# Design review: a nanobody against UPF0235 protein Mthe_1512

A histidine in a loop, flanked by a glycine and an arginine, was the landmark of this site on UPF0235 protein Mthe_1512 from Methanothrix. A strand bearing a glutamate and a methionine led into that loop.

Target sequence: MKSLIVNFLSQCCEYAVVKTLDDAIERHPDGVVLHIDVIPGSSELVVPAGFNAWRGSIEVRLTERADKGKANRQLLQEISRAFGLTQGDVEIMSGHRSQRKVVLMRGIDAESVLAALRRSIR

Starting nanobody: EVKLVESGGGLVQPGGSLRLSCAASGSSFIQIDMGWYRQTPGKQRDLVADIGRRGITLYGDSVKGRFTISRDNTKNTVYLQMNSLKPEDTAVYYCYGYSSDGNDYWGQGTQVTVSS

Predicted complex (target, then binder):
Amino acid sequence: MKSLIVNFLSQCCEYAVVKTLDDAIERHPDGVVLHIDVIPGSSELVVPAGFNAWRGSIEVRLTERADKGKANRQLLQEISRAFGLTQGDVEIMSGHRSQRKVVLMRGIDAESVLAALRRSIR
Amino acid sequence: EVKLVESGGGLVQPGGSLRLSCAASGSSFIQIDMGWYRQTPGKQRDLVADIGRRGITLYGDSVKGRFTISRDNTKNTVYLQMNSLKPEDTAVYYCYGYSSDGNDYWGQGTQVTVSS
Repeated sequence: MKSLIVNFLSQCCEYAVVKTLDDAIERHPDGVVLHIDVIPGSSELVVPAGFNAWRGSIEVRLTERADKGKANRQLLQEISRAFGLTQGDVEIMSGHRSQRKVVLMRGIDAESVLAALRRSIR
Repeated sequence: EVKLVESGGGLVQPGGSLRLSCAASGSSFIQIDMGWYRQTPGKQRDLVADIGRRGITLYGDSVKGRFTISRDNTKNTVYLQMNSLKPEDTAVYYCYGYSSDGNDYWGQGTQVTVSS
């Protein structure tokens, strides 16, 4: 059954490409860029909360609301804590008003980021 | 105070192209992010495209691959090149800026209509 469903989709429609954790990060001269989907105003702070295989992004649950940059400040604080960085080493590069963020982490390599993500995301 | 002025909207046939522009003026504050959101009647504003620090871009899922955002920092202007336009791209397009003063700024909106 699974084989027939895959064959049908291959013949009739474009293949959906499933992303992996590698797709959530990009190497940068100053460090690593991380693609993030933020869920603000959650009852529980979870960083990282999971992986979105459709978009190739790390899910993050924040307790602060998306109001006057509160969620953005909490995000930077929690990313720096999760990866052992100072807040000055973590910067939002785009998406300040969006739940979708692109964040630069300075002074860390891609292998260290991937290892940390694999430990935290089942 | 920052003012955002959009231009370039209008009527276009499906498959056509438009280029939107938005100039920021009236303040010494730098626009950290500039970009575009769109809204249809009765719905929330949806992200179309954002361009932030060092030219790093972010696109809405439905426009990725068809729209290209760019900015000219010497003119404090952001551009949206919209190709392969579809009827579902019909909306009011709002220019957006996140300023170094910590505030959000919005333009008045420009209508884009994709219809035969």

Every structure and binding effect described here was computed, and none was measured in an experiment. Residues are numbered sequentially along each chain, without an antibody numbering scheme. All swaps were in the binder, and each round was built on and compared with the running best.

## Round 1: L58R

L58R was predicted to weaken binding severely. In CDR2, Leu58 had rested against target Arg100, and with arginine there the nanobody could not be placed reliably. Setting one positive charge beside another probably spoiled a useful nonpolar contact. The starting design stayed.

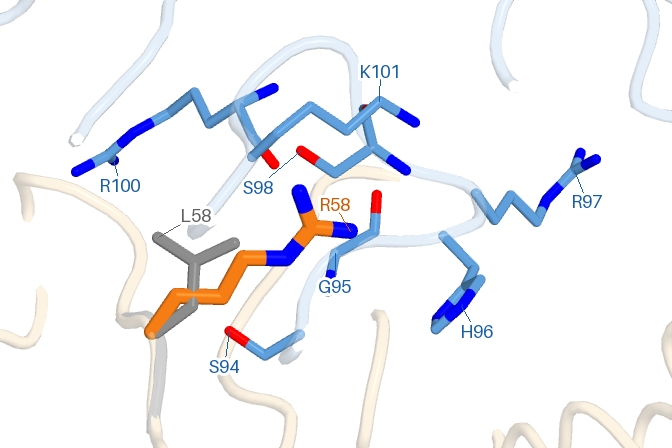
L58R laid onto the earlier pose, with the old side chain gray, the new one orange, and target residues including Ser94, Arg100 and Lys101 blue. Here and below, any dashes link polar atoms that lie close in one sampled model; the description keeps to bonds found in a majority of the models.

## Round 2: D104E

With D104E, predicted binding was essentially unchanged. Either acid at this CDR3 position lay against target Arg97 and formed a salt bridge with it, suggesting that length mattered little. Elsewhere, the bridge to target Glu91 passed from binder Arg53 to Arg54. The swap was not kept.

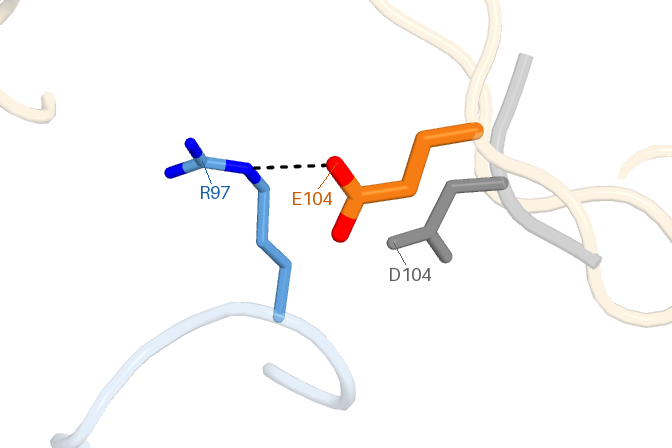
D104E beside target Arg97.

## Round 3: R53N+I56N+Y59R

R53N+I56N+Y59R, all in CDR2, was predicted to impair binding. Arg53 had engaged target Glu91, Ile92 and Met93, whereas Asn53 found no lasting partner. Asn56 retained target Met93 but lost Val102, and Arg59 preserved the backbone hydrogen bond to target Arg100. Thinner coverage of the target's strands was a plausible cause, though no single swap could be blamed. The set was dropped.

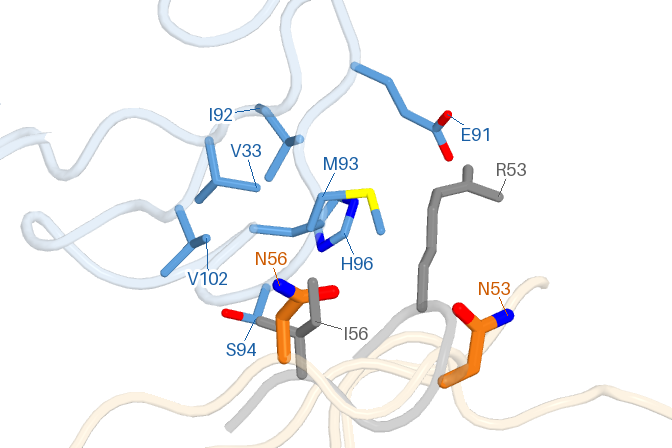
R53N+I56N with target Glu91, Met93 and Val102.

## Round 4: Y98R

The Y98R variant was expected to be a much weaker binder and was set aside. The ring of CDR3 Tyr98 had leaned on target His96, and the variant had no dependable binding orientation. Arginine may have both removed an aromatic contact and repelled nearby target Arg97.

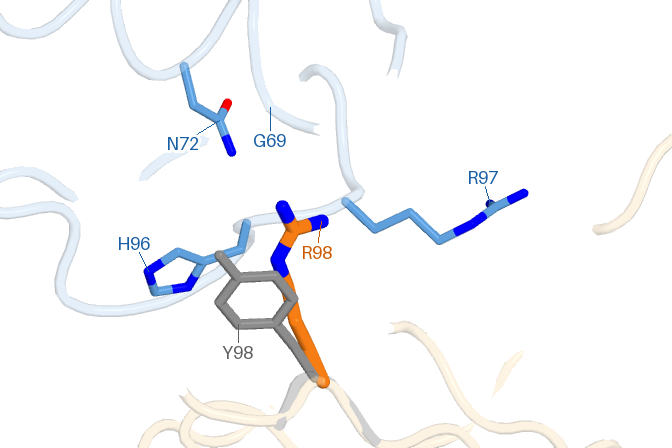
Y98R near target His96 and Arg97.

## Round 5: D33Q+R53S+S100E

D33Q+R53S+S100E was predicted to diminish binding greatly and was discarded. CDR1 Asp33 had hydrogen-bonded to the backbone of target Gly95 and His96 and to the histidine's side chain. Binder Arg53 had held the adjoining strand, while CDR3 Ser100 had no regular partner. No trustworthy complex emerged, perhaps because loop and strand contacts were disturbed together.

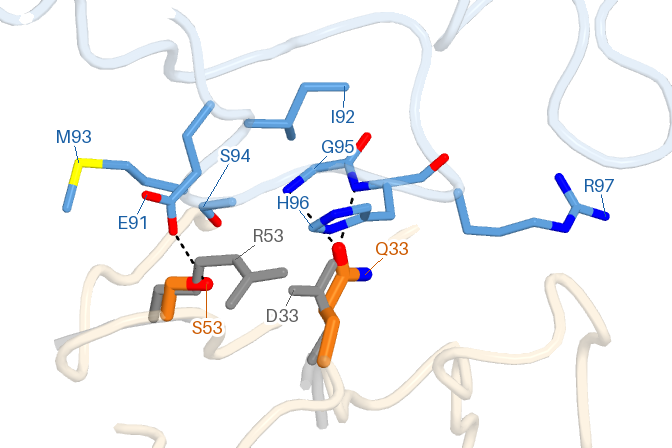
D33Q+R53S along the target stretch from Glu91 to Arg97.

## Round 6: R54I

Predicted binding was sharply reduced by R54I, which was not kept. CDR2 Arg54 had bridged to target Asp30 and touched Met93, despite lying near the like charge of target Arg106. The variant's placement was too uncertain to show what changed. A branched side chain with no polar group may have suited this charged neighborhood poorly.

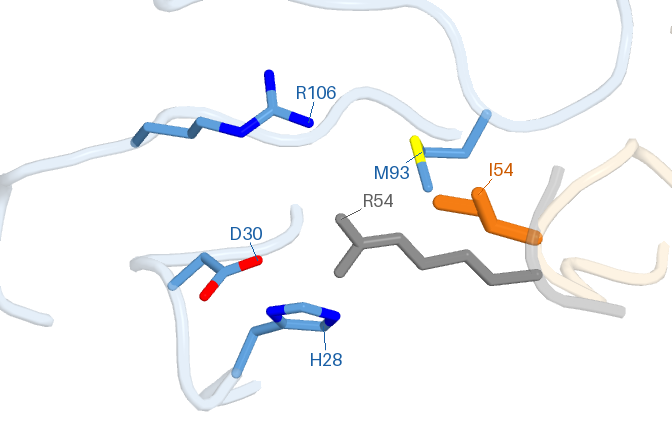
R54I superimposed on the earlier pose, with target His28, Asp30, Met93 and Arg106.

## Round 7: R53K

R53K was predicted to improve binding and became the running best. Lys53 preserved CDR2's salt bridge to target Glu91, its contact with Met93 and the main-chain hydrogen bond to that methionine. The bond to the backbone of target Ile92 disappeared, while framework Asp61 gained contact with target Trp54. Lysine apparently supplied enough reach and charge, but these small differences did not clearly explain its advantage.

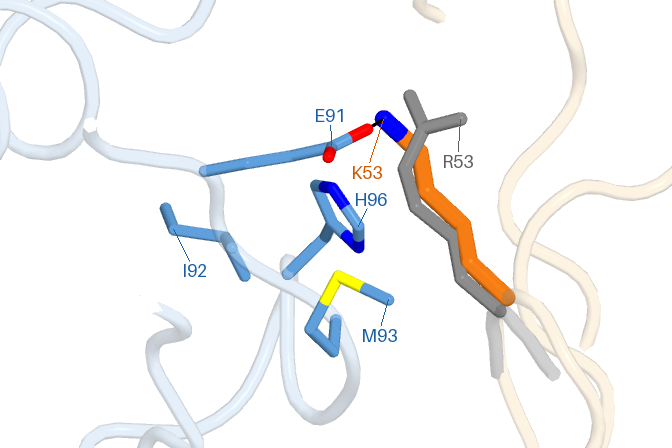
R53K with target Glu91, Ile92 and Met93.

## Round 8: I32F+D33T+L58W

I32F+D33T+L58W was predicted to impair binding severely and went no further. In CDR1, Ile32 had only grazed target His96, while Asp33 had hydrogen-bonded to that loop. Binder Leu58 had sat against target Arg100 and Val102. The variant could not be positioned with confidence, and either the bulky new rings or the missing acid could have been responsible.

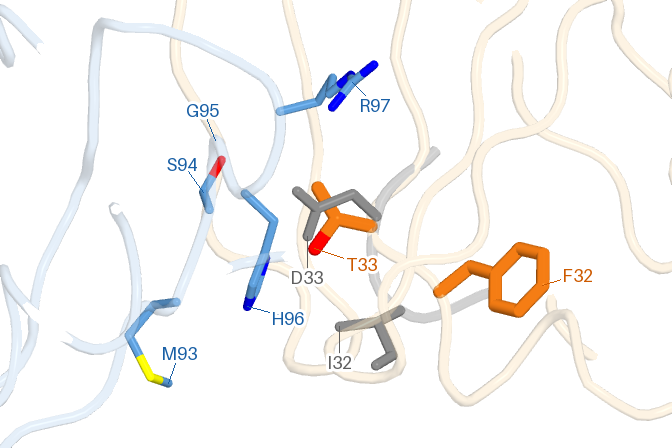
I32F+D33T laid onto the earlier pose near target Gly95 and His96.

## Round 9: R54Y+I56Y+G102D

R54Y+I56Y+G102D was predicted to boost binding, and all three swaps were carried forward. In CDR2, Tyr54 stayed against target Met93, giving up the bridge to Asp30 but also ending the like-charge encounter with target Arg106. Tyr56 kept isoleucine's contacts with target Met93 and Val102, reached Val33 and hydrogen-bonded to His28. In CDR3, where Gly102 had lacked a stable contact, Asp102 formed a salt bridge and a backbone hydrogen bond with target Arg97.

Binder Lys53 lost its bonds to target Glu91 and Met93, as did binder Asp50 to target Ser94. Broader nonpolar coverage and better charge matching may have outweighed those costs, although the share of each swap was unknown.

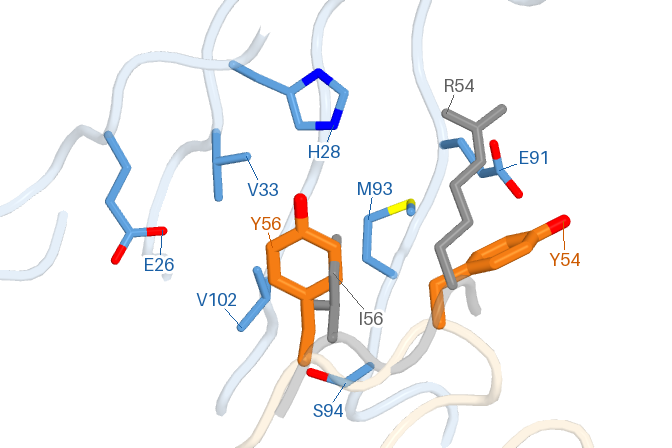
R54Y+I56Y with target His28, Val33, Met93 and Val102.

## Round 10: I32L

I32L was predicted to weaken binding and was left out. CDR1 Ile32 by now rested on target His96, and leucine did not sustain that contact. Neighboring Asp33 lost its bonds to the backbone of target Gly95 and His96, and binder Asp102 lost its backbone bond to target Arg97. Binder Tyr37 and Asp50 gained hydrogen bonds, apparently too little to compensate. Isoleucine's branching close to the main chain may have helped position Asp33.

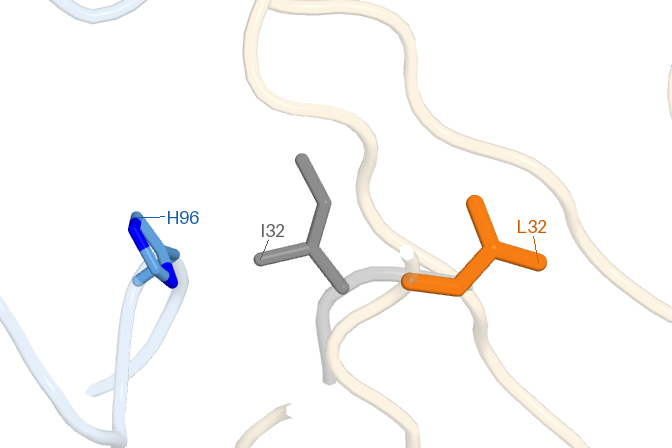
I32L beside target His96.

## Round 11: D33Q

With D33Q, predicted binding was greatly reduced, so aspartate stayed. Gln33 still bonded to the backbone of target Gly95 and His96 and also touched Ser94, but the hydrogen bond to the histidine's side chain was gone. Target Arg97 gained contact with binder Tyr37 while losing Tyr98 and the backbone bond from Asp102. The target loop seemed to favor a short, charged carboxylate over a longer, neutral amide.

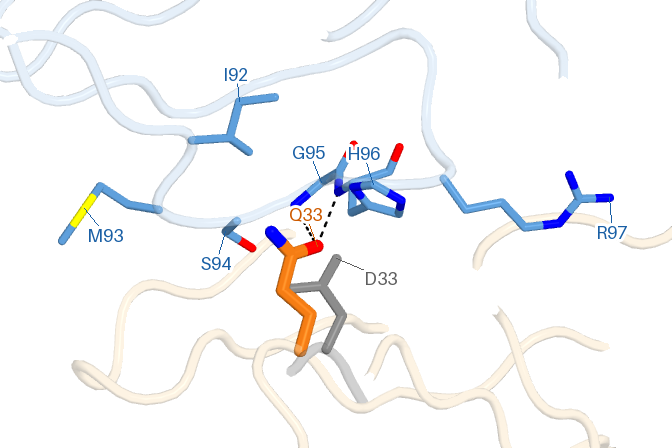
D33Q with target Ser94, Gly95, His96 and Arg97.

## Round 12: D33E+Y56K+D102Y

The D33E+Y56K+D102Y variant was expected to be a far weaker binder and was dropped. It lengthened the acid facing target His96, put a charge where a ring had covered target Val33, Met93 and Val102, and removed an acid paired with target Arg97. Any of these could have hurt, and no reliable complex was available to distinguish them.

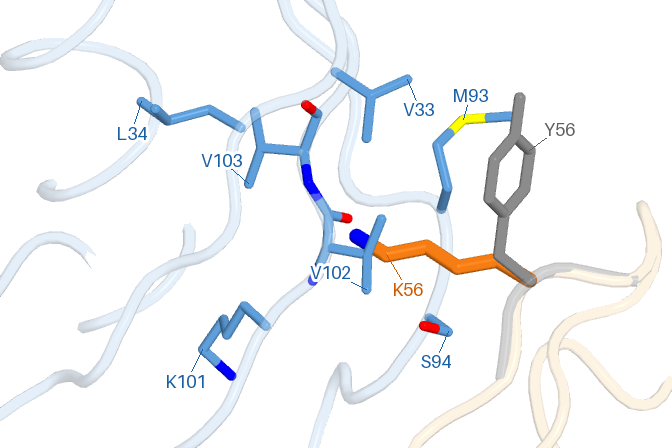
Y56K overlaid on the earlier pose, with target Val33, Met93 and Val102.

## Round 13: L58I

L58I was predicted to strengthen binding and joined the running best. Leucine had contacted target Arg100 and Val102, and isoleucine added Ser94 and Lys101, although binder Tyr96 parted from target Arg97. Moving the branch without adding bulk or charge probably gave CDR2 a closer fit. That reading agreed with the poorer results for arginine and for the set containing tryptophan.

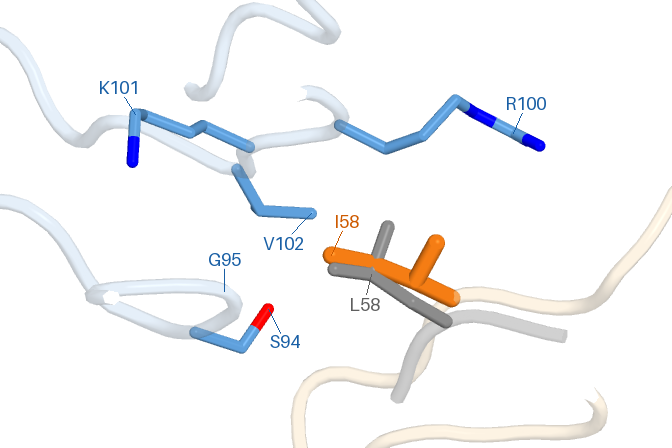
L58I among target Ser94, Arg100, Lys101 and Val102.

## Round 14: I32L

I32L, now on the design carrying Ile58, was predicted to diminish binding greatly and was again rejected. As before, leucine lost target His96 and binder Asp33 lost its bonds to the loop backbone. Asp33 also drew away from target Ser94, while binder Tyr37, Asp50 and Tyr96 gained contacts. The repetition supported the idea that Ile32 helped orient its neighbor.

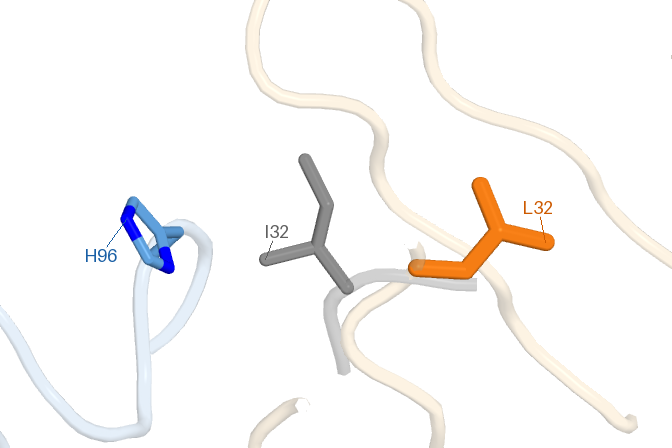
I32L and target His96.

## Round 15: G52E+T57V+Y98R

G52E+T57V+Y98R was predicted to weaken binding sharply and was not retained. CDR2 Gly52 had only brushed target Met93 and Ser94, and binder Thr57 had skimmed target Ser94 and Val102. Binder Tyr98 had lain against target His96 and Arg97. The variant found no convincing placement. Y98R had been damaging alone and may have sufficed here, leaving the other swaps unresolved.

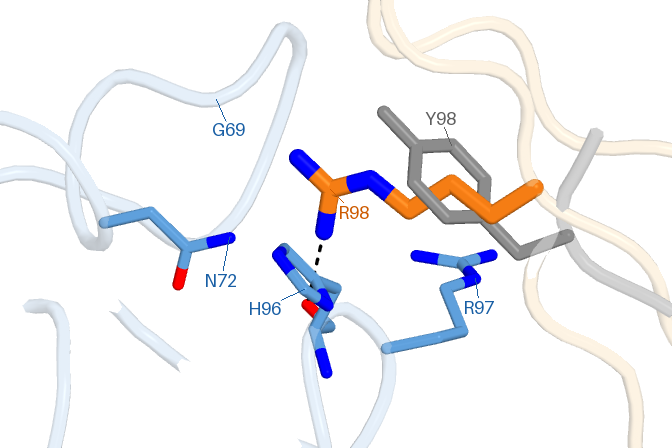
Y98R with target Gly69, Asn72, His96 and Arg97.

## Round 16: Y54E+N103D+D104E

Predicted binding was improved by Y54E+N103D+D104E, which became the running best. In CDR2, Glu54 kept tyrosine's contact with target Met93 and added a hydrogen bond to His28. In CDR3, Asp103 bridged to target Lys68, where asparagine had made no lasting contact, and Glu104 maintained the pairing with target Arg97.

Binder Lys53 recovered its bonds to target Glu91 and Met93. Framework Tyr37 met target Arg97, while binder Asp102 lost its bridge to that arginine. Extra negative charge plausibly suited this basic patch, but the swaps could not be credited separately. D104E alone had been neutral in the starting design.

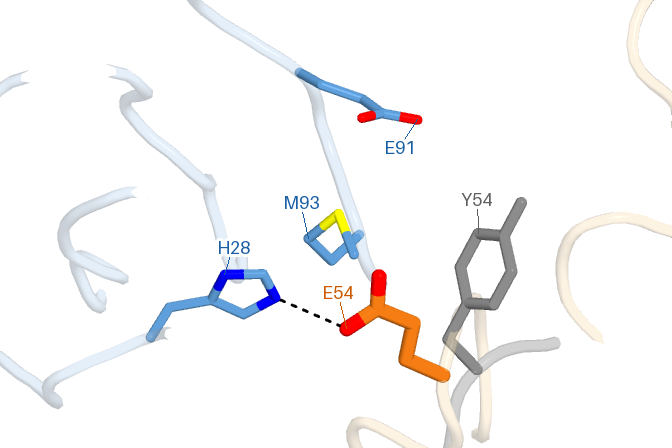
Y54E near target His28, Glu91 and Met93.

## Round 17: Y56N

Y56N was predicted to impair binding heavily, and tyrosine was retained. Tyr56 had spanned target His28, Val33, Met93 and Val102, with a backbone hydrogen bond to Ser94. Asparagine reached only Met93 and Val102. Binder Lys53 also lost target Met93, and binder Asp103 lost target Lys68. A small polar group probably covered too little of this largely nonpolar surface.

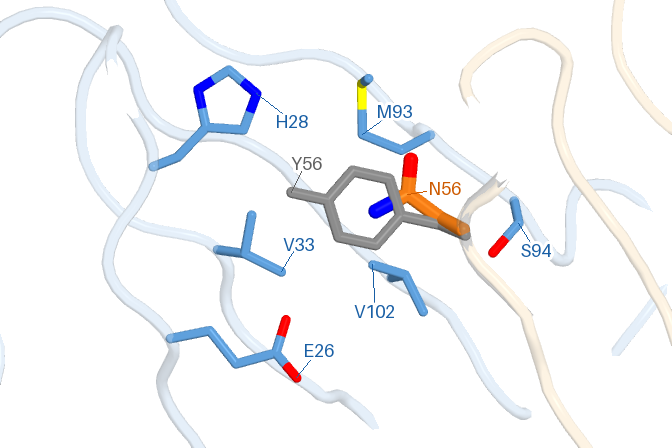
Y56N with target His28, Val33, Met93, Ser94 and Val102.

## Round 18: Y98S

The Y98S variant was expected to be a weaker binder and was not adopted. Serine scarcely reached target His96 and Arg97, against which the ring had rested. Binder Tyr37 and Glu104 lost their close fit with Arg97, and binder Asp103 lost its bridge to target Lys68. The ring may therefore have supported the surrounding contacts as well as making its own.

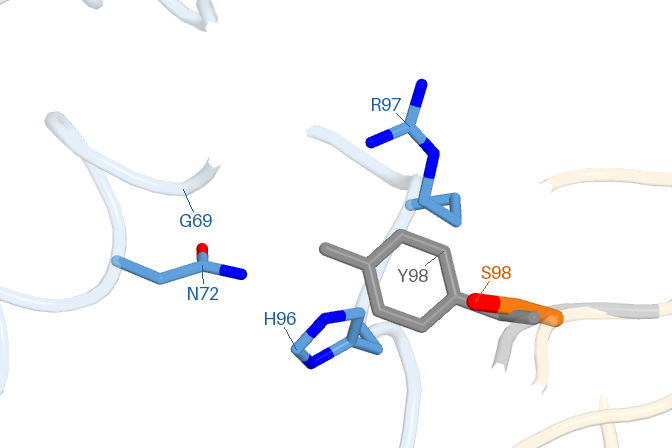
Y98S near target His96 and Arg97.

## The final design: R53K+R54E+I56Y+L58I+G102D+N103D+D104E

The best design overall came from round 16 and accumulated swaps from rounds 7, 9, 13 and 16. It was expected to be a much stronger binder than the starting nanobody, and its interface was modelled with confidence.

Final sequence: EVKLVESGGGLVQPGGSLRLSCAASGSSFIQIDMGWYRQTPGKQRDLVADIGKEGYTIYGDSVKGRFTISRDNTKNTVYLQMNSLKPEDTAVYYCYGYSSDDDEYWGQGTQVTVSS

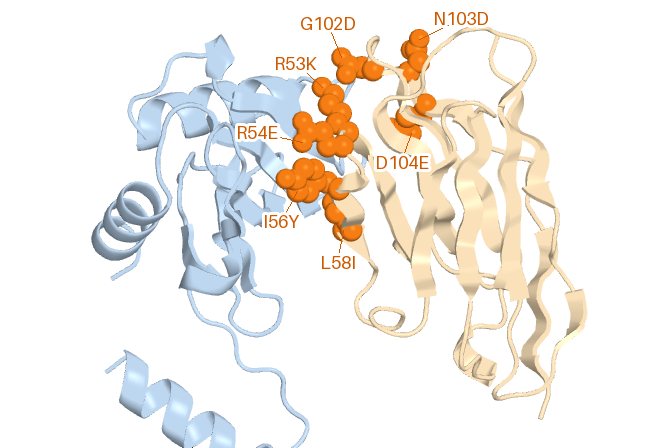
The whole final complex, with the target pale blue, the binder pale orange and side chains that differ from the start as orange spheres.

## What the predictions favored

At the target's Gly95 and His96, the predictions favored a short acid at binder position 33 with isoleucine at 32. Even the modest swaps D33Q and I32L were costly. Tyrosine was preferred to arginine or serine at binder position 98, against target His96 and Arg97.

Along the target's strands, the favored CDR2 had lysine at 53 for target Glu91, a broad aromatic ring at 56 over target Val33, Met93 and Val102, and a compact, branched hydrophobe at 58 beside target Arg100. Binder position 54 accepted arginine, tyrosine and glutamate in different settings, each combining contact with target Met93 and a polar tip.

The target's basic residues were best met with acids. In the final model, binder Asp102, Asp103 and Glu104 paired with target Arg73, Lys68 and Arg97 respectively, though those swaps brought gains only in combinations. Framework Asp61, never varied, bridged to target Arg55 and Arg100.

The predictions argued most clearly against arginine at binder positions 58 or 98, isoleucine at 54, small polar replacements for the rings at 56 and 98, and disturbing the Ile32 and Asp33 pair.